The target is a SAM-dependent methyltransferase from a Chloroflexota bacterium.

Target sequence: MRLPRLPRRLQALLALLPPARSVADVGAGHGALALHLAARHVARVIATEAAPGPYQELRRNLDAWGATQMVEARLGNGLAPLERGEVEGVVAAGMGARSLLKICADAADRDVAWVALQCVQDPELIEPWRKRHGWQTLASCPVHERGHQYLVWLLKVAR

Starting minibinder sequence: MTEEELLEAYDAIIDSEDATEEEFLEVLEKFKEFYKRTGDVRLFPYVYGLQDIAQEYGWDEAKDIGDAFEEIRANR

The two are predicted to dock like this:
Amino acid sequence: MRLPRLPRRLQALLALLPPARSVADVGAGHGALALHLAARHVARVIATEAAPGPYQELRRNLDAWGATQMVEARLGNGLAPLERGEVEGVVAAGMGARSLLKICADAADRDVAWVALQCVQDPELIEPWRKRHGWQTLASCPVHERGHQYLVWLLKVAR
Amino acid sequence: MTEEELLEAYDAIIDSEDATEEEFLEVLEKFKEFYKRTGDVRLFPYVYGLQDIAQEYGWDEAKDIGDAFEEIRANR
Repeated sequence: MRLPRLPRRLQALLALLPPARSVADVGAGHGALALHLAARHVARVIATEAAPGPYQELRRNLDAWGATQMVEARLGNGLAPLERGEVEGVVAAGMGARSLLKICADAADRDVAWVALQCVQDPELIEPWRKRHGWQTLASCPVHERGHQYLVWLLKVAR
Repeated sequence: MTEEELLEAYDAIIDSEDATEEEFLEVLEKFKEFYKRTGDVRLFPYVYGLQDIAQEYGWDEAKDIGDAFEEIRANR
């Protein structure tokens, strides 16, 4: 069975990602994006879910797909379950800007090199925050899907 | 229905800009019947992907589909 096709906004997000050996998928949902990361030869994926129910379903799906050697599920909000230096990159999709910017701040505290974002609410908050913190935009892409406009970003963390 | 035909129906729905709730429910019913026949738990990321889209549109009937699959899984 092949992996589920991702929505256009997530396909665009994946297309921006630089090579990385380790990536966190924050708010992984049912695991489809994490499975795609593993299929793209990311050696280590950490997939997080904040609530126990979604976390248990994430674990079941990863197990059903035989992905537990490459994808580790963790229960926790944002980057709370991650330690410094654990991942090179962070992917966060399907969130409002306030949640995404909290993840960005926590990524900086964990020596993360880049963050890839797909924003669904208040995207205009991201550029001022990026500028104020000295982060670089490596790439961005507008996406139209089902009558909505989305922006996806790849940001380099300032260190 | 073959696995390939099922997954092509999924792709067509995911890529569609103008799918109707009825068309969505037809695809979900195909997934349900395939799961009843095969017991293949790898189908759940597909089902939940469709459920997420139905929730974006406010299609109330479609959002209960995850529960229907969980019930079938619990009874196998």

All structures and effects on binding described here were inferred by computation, not observed in experiments.

The first variant, E17D + R42E, ranked far worse than the starting design and could not be placed reliably on the target. In the starting binder, Glu17 had formed a salt bridge with target Arg8 and a hydrogen bond to the backbone of target Arg146. Arg42, in helix 3, had lain against the target's Met1, Ala64 and Trp65. A shorter, oppositely charged glutamate may have covered that largely nonpolar patch poorly, although the two changes could not be separated.

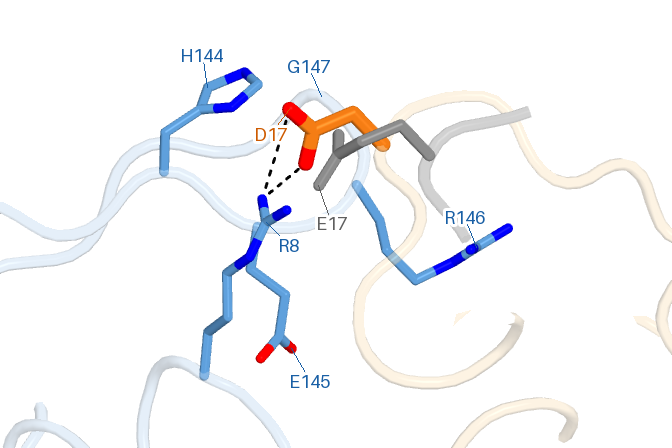
E17D near target Arg8 and Arg146, with the old side chain in gray, the new one in orange and target residues in blue. Here and below, any dashes link polar atoms that lie close in one sampled model; the discussion ignores those that don't recur across predictions.

E17R + V41R + P45H + Y48F was also a far poorer predicted binder. His45 reached much more of the target than proline had, including Pro4, His30 and Trp65, while Phe48 kept only its contact with target His30. Arg41 paired with target Glu57 but came close to the like-charged Arg60. Arg17 replaced the salt bridge to target Arg8 with a probable repulsion, and the binder's Tyr10 and Ile14 no longer rested on target Arg5. These costs may have outweighed the added contacts.

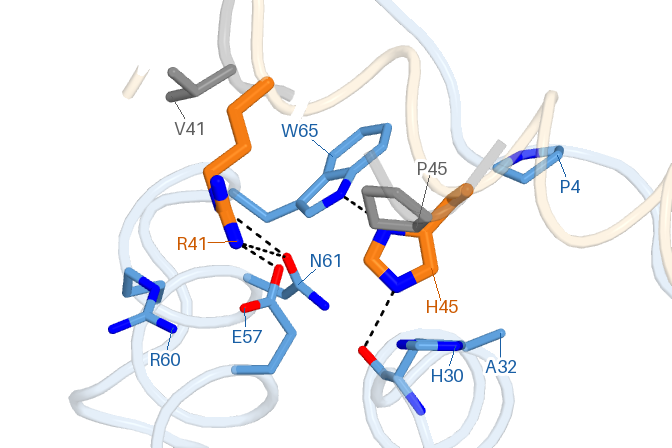
P45H and V41R among target Pro4, His30, Glu57, Arg60 and Trp65.

L7M + I14K + E17Q + R42Q was predicted to bind far worse, and no dependable complex emerged. In helix 1, Leu7 and Ile14 had offered nonpolar surfaces to target Arg2 and Arg5, respectively. Adding a lysine and neutralizing Glu17 plausibly made the binder less suited to this arginine-rich stretch, but Arg42 had been replaced as well.

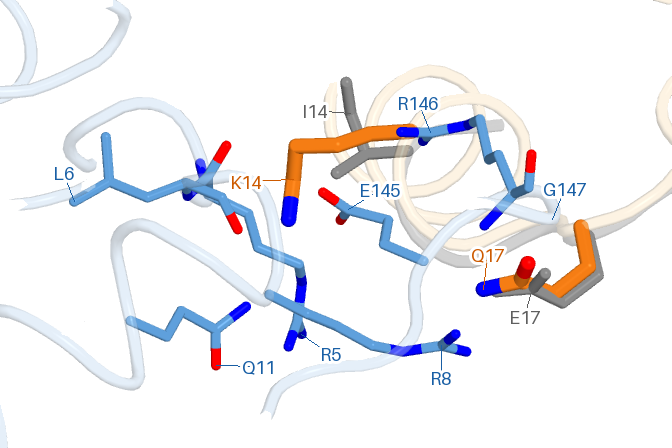
I14K and E17Q near target Arg5, Arg8 and Arg146, with the variant laid onto the earlier design's pose.

D11E + E17D + I53V + R73A ranked better and became the best design so far. Glu11 preserved the salt bridges to target Arg2 and Arg5, Asp17 preserved the one to Arg8, and Val53 still touched Arg146. Ala73, in helix 4, gave up a salt bridge to target Glu57 but also ended a like-charge approach to Arg60. Elsewhere, binder Glu4 paired with target Arg2, and binder Glu70 was no longer close to Glu57. No single change could be credited, but the tolerance of Asp17 here pointed to R42E as the likelier problem in the first variant.

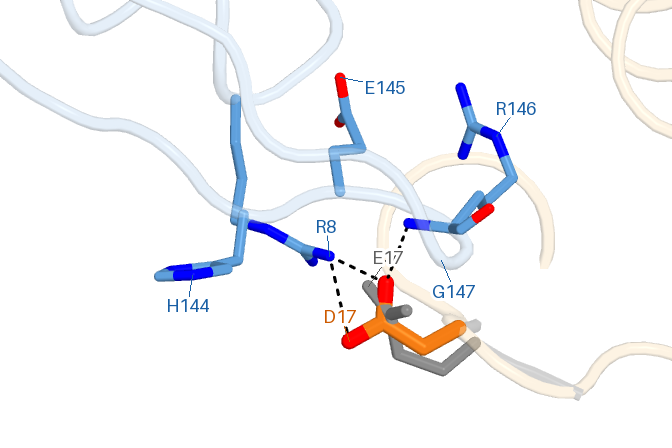
E17D beside target Arg8, Glu145 and Arg146.

With D15E + R42L, the modelled interaction became far weaker than in the new best design, leaving no reliable binding position. Binder Asp15 had formed a salt bridge with target Arg5, and glutamate retained the charge needed for it. Leucine is nonpolar but lacks the reach of Arg42, which suggested that hydrophobicity alone might not satisfy the patch around target Trp65.

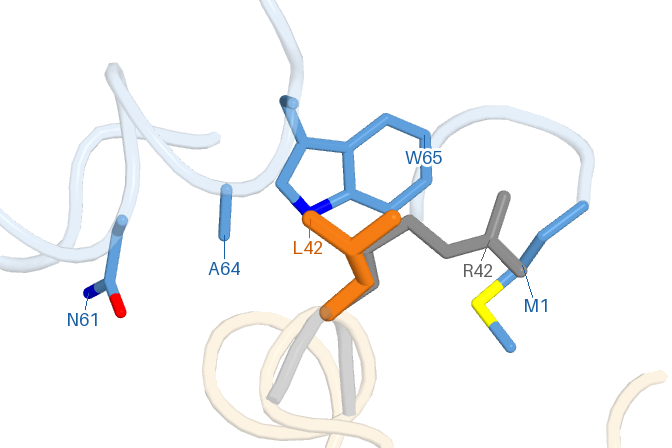
R42L near target Met1, Ala64 and Trp65, with the variant laid onto the earlier design's pose.

E4K + D15E + D17E + Y46W ranked far worse. The binder shifted on the target, and although Glu15 formed salt bridges with both Arg5 and Arg8 there, other contacts were lost. Lys4 could not pair with target Arg2, and Glu17 lacked the hydrogen bond to the Arg146 backbone. Tyr46 had fitted against target Met1, Pro4 and Trp65 while hydrogen bonding to the backbone of Arg2. Tryptophan lost that bond and the contacts with Met1 and Trp65, perhaps because its larger ring fitted differently.

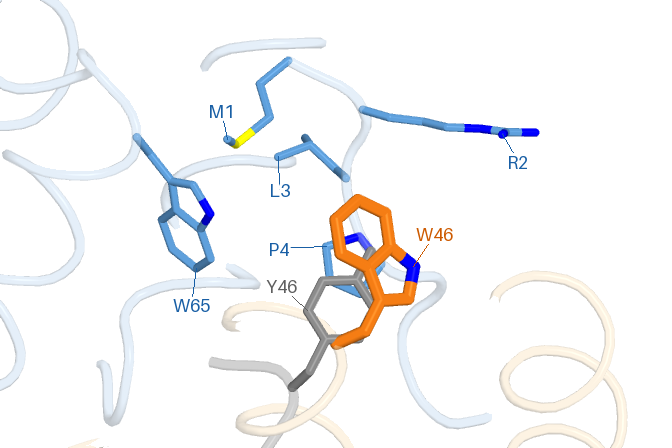
Y46W beside target Met1, Arg2, Leu3, Pro4 and Trp65.

P45L + A73R was a better predicted binder and was carried forward. Binder Pro45 had touched only target Asn61, whereas leucine also reached Pro4, His30, Ala32 and Trp65. Filling this mostly nonpolar hollow was a plausible source of the gain. However, the restored Arg73 also recovered its salt bridge with target Glu57, along with its proximity to Arg60, so leucine's share remained uncertain.

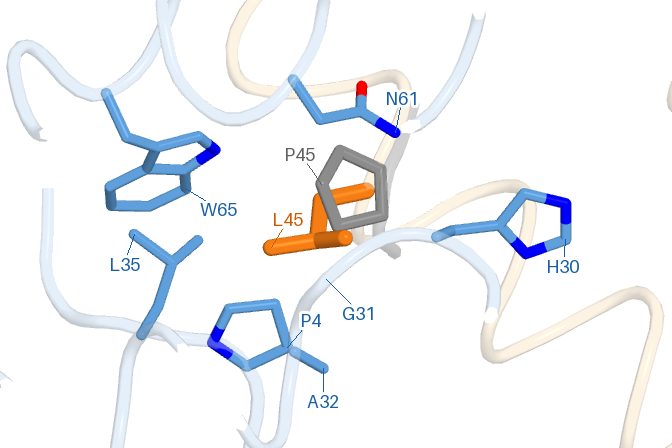
P45L among target Pro4, His30, Ala32, Asn61 and Trp65.

R42A + Y46D was predicted to be very harmful, and the model found no convincing arrangement of the two proteins. Both original side chains had covered target Met1 and Trp65, and Tyr46 had hydrogen bonded to the backbone of target Arg2 and Leu3. Alanine and aspartate removed much of that covering and would have put a charge beside nonpolar groups.

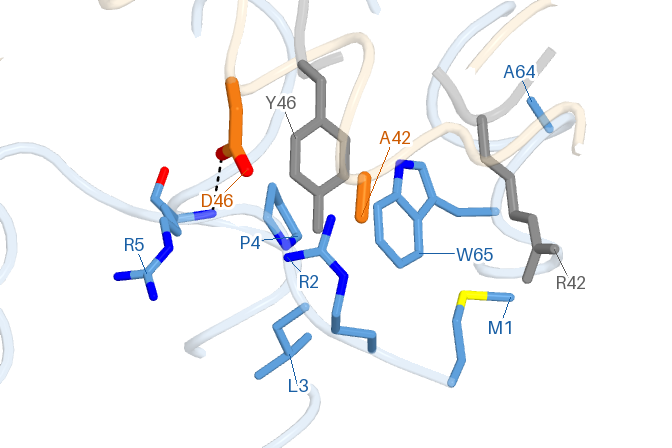
Y46D and R42A near target Met1, Pro4, Ala64 and Trp65.

E3R + D40W + R42I + L45W likewise ranked far worse, without a trustworthy complex. Binder Glu3 had hydrogen bonded to the backbone of target Met1, a residue that Asp40 only grazed. Tryptophan may have been too bulky for the hollow occupied by Leu45, but the simultaneous loss of Glu3 and Arg42 prevented a firm assignment.

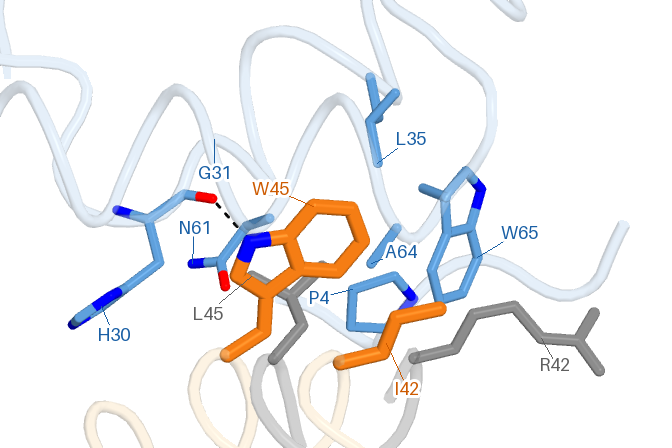
L45W and R42I near target Pro4, His30, Asn61 and Trp65.

For E3R + E4G, the modelled interaction was far weaker, and the binder's position was again uncertain. These glutamates at the start of helix 1 had engaged target Met1 and Arg2, respectively. Replacing them made the binder more positive beside a basic segment, and glycine may also have loosened the helix. The predicted interface could thus be lost even with Arg42 intact.

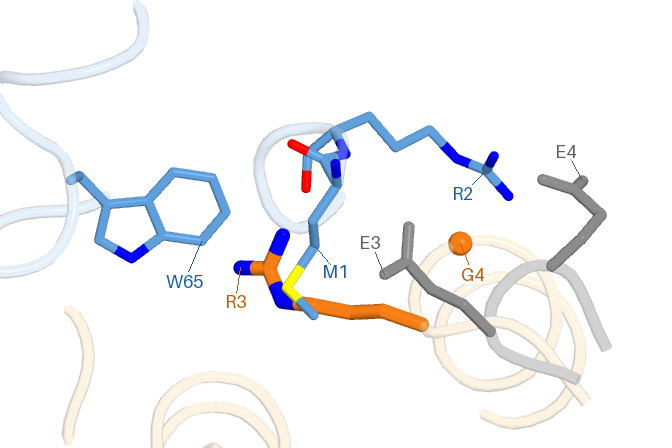
E3R and E4G near target Met1 and Arg2, with the variant laid onto the earlier design's pose.

E3M + I14D + D15Y + R42Y was a much poorer predicted binder and had no well-defined placement. Binder Ile14 and Asp15 had met target Arg5 in complementary ways, one through nonpolar contact and the other through a salt bridge. The changes roughly exchanged those chemistries while also disturbing the contacts of Glu3 and Arg42 with target Met1, so several explanations were possible.

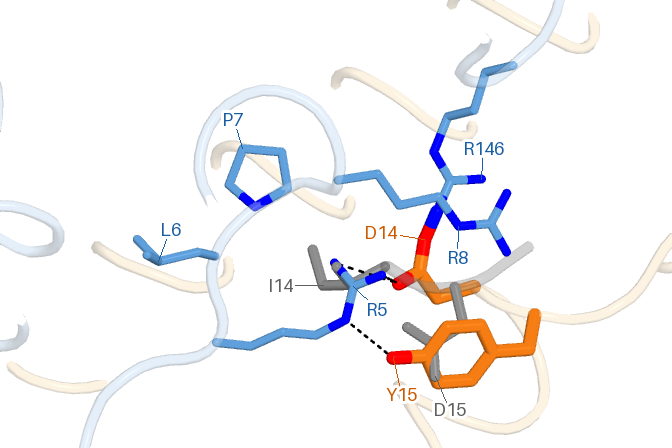
I14D and D15Y near target Arg5, Arg8 and Arg146.

E3D + E8R + D17P + Y46L was predicted to bind far worse. In the binder, Asp3 no longer held target Met1, and position 8 remained peripheral. Pro17 lost both the salt bridge to target Arg8 and the hydrogen bond to Arg146. Leu46, lacking tyrosine's ring and hydroxyl, touched only target Pro4. The binder still docked, but with thinner contacts in separate parts of the interface.

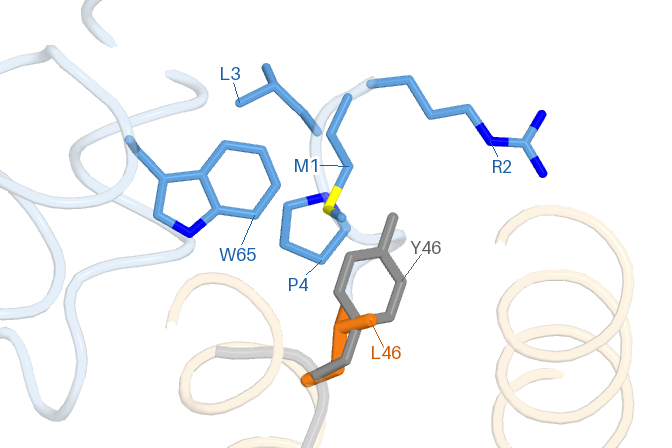
Y46L beside target Met1, Pro4 and Trp65.

L45P + Y48E ranked about the same as the best design so far and was not retained. Proline kept contact with target Pro4, Ala32 and Trp65 but lost His30 and Asn61. Glu48 gave up tyrosine's contacts with target Glu57 and instead hydrogen bonded to the backbone of His30 and Gly31. The new bonds may have offset the reduced packing, or both positions may simply have been tolerant.

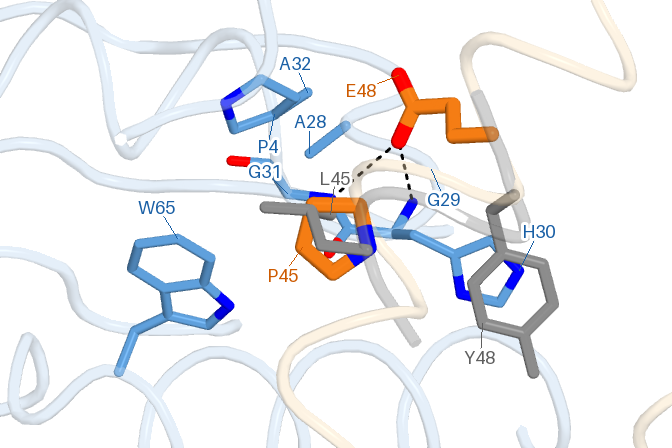
L45P and Y48E near target Pro4, His30, Gly31, Ala32 and Trp65.

I13H + Y57F ranked worse. Binder position 13 remained at the fringe of target Arg146, and Phe57 lay against that arginine as tyrosine had. Nearby, binder Asp17 stopped packing on Arg146, and binder Glu56 approached the like-charged target Glu145 while gaining a hydrogen bond to Tyr150. These mixed shifts did not clearly explain the decline.

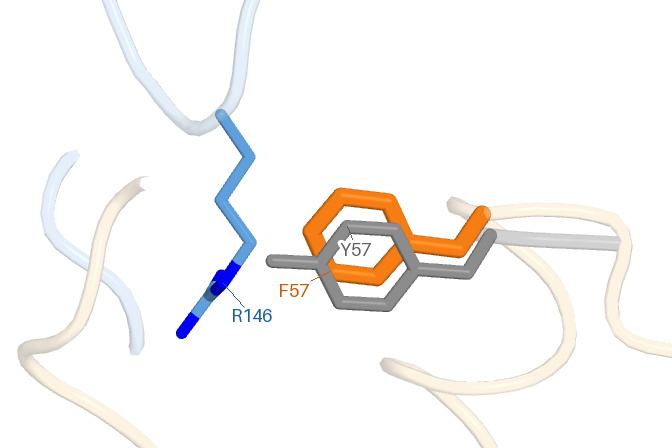
Y57F beside target Arg146.

R42M + E70Y was predicted to be strongly harmful. Methionine still touched target Met1 and Trp65, but the contact with Ala64 and the hydrogen bond from the binder's backbone to Trp65 disappeared. Tyr70 removed a like-charge approach to target Glu57 yet made little contact itself. Even a long, flexible side chain therefore seemed an inadequate substitute for Arg42, though an effect of Tyr70 could not be excluded.

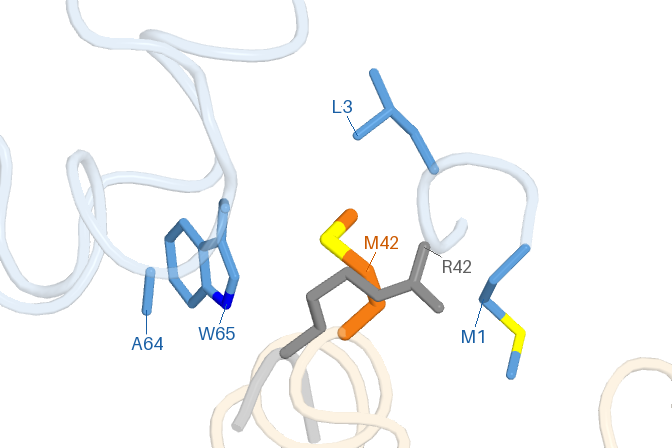
R42M near target Met1, Ala64 and Trp65.

E11D + R73K was predicted to bind better and was kept. Asp11 retained the salt bridge to target Arg2 and still rested against Arg5, though without a salt bridge to it. Lys73 made no persistent contact; instead, the binder's terminal Arg76 paired with target Glu57 and lay against Arg60. Binder Leu7 gained a backbone hydrogen bond to target Arg2, while Glu3 lost its hydrogen bond and Glu4 its salt bridge. The benefit may have come from these rearrangements, since neither new side chain added a contact.

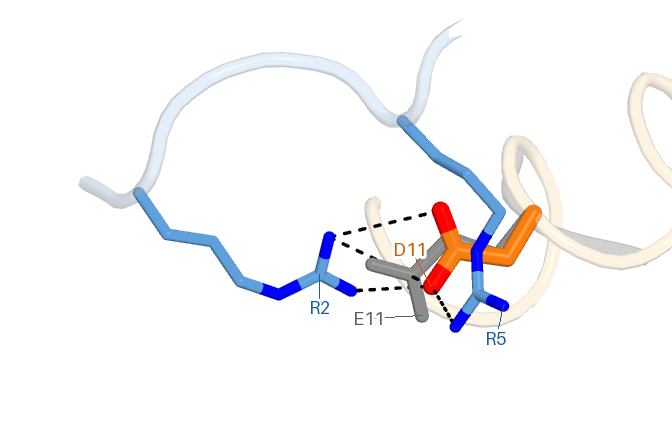
E11D beside target Arg2 and Arg5.

This variant was the best overall. It differed from the start by E17D + P45L + I53V + R73K, ranked far better, and had a confidently predicted interface.

Final sequence: MTEEELLEAYDAIIDSDDATEEEFLEVLEKFKEFYKRTGDVRLFLYVYGLQDVAQEYGWDEAKDIGDAFEEIKANR

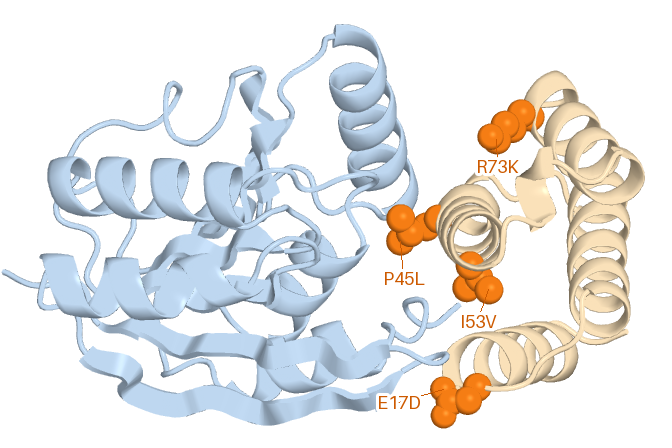
The whole final complex, with the target in pale blue, the binder in pale orange and side chains that differ from the start as orange spheres.

The predictions favored a binder that met the target's Arg2, Arg5 and Arg8 with acidic side chains at positions 11, 15 and 17, supported by nonpolar Leu7 and Ile14. Aspartate occupied all three acidic positions in the best design, although glutamate was tolerated at 11. Binder Asp17, Glu56 and Tyr57 together engaged target Arg146, and binder Arg76 supplied a positive partner for Glu57.

On helix 3, the predictions favored the long side chain of Arg42 and the hydroxyl-bearing ring of Tyr46 over target Met1 and Trp65, with a medium-sized nonpolar residue such as leucine at 45. Positions 45 and 48 allowed some variation. Every variant that replaced Glu3, Arg42 or Tyr46 ranked far worse, although none of these changes was tested alone. The predictions therefore argued against replacing those residues, removing the acid at 17, or adding positive charge opposite the target's arginine-rich N-terminal segment.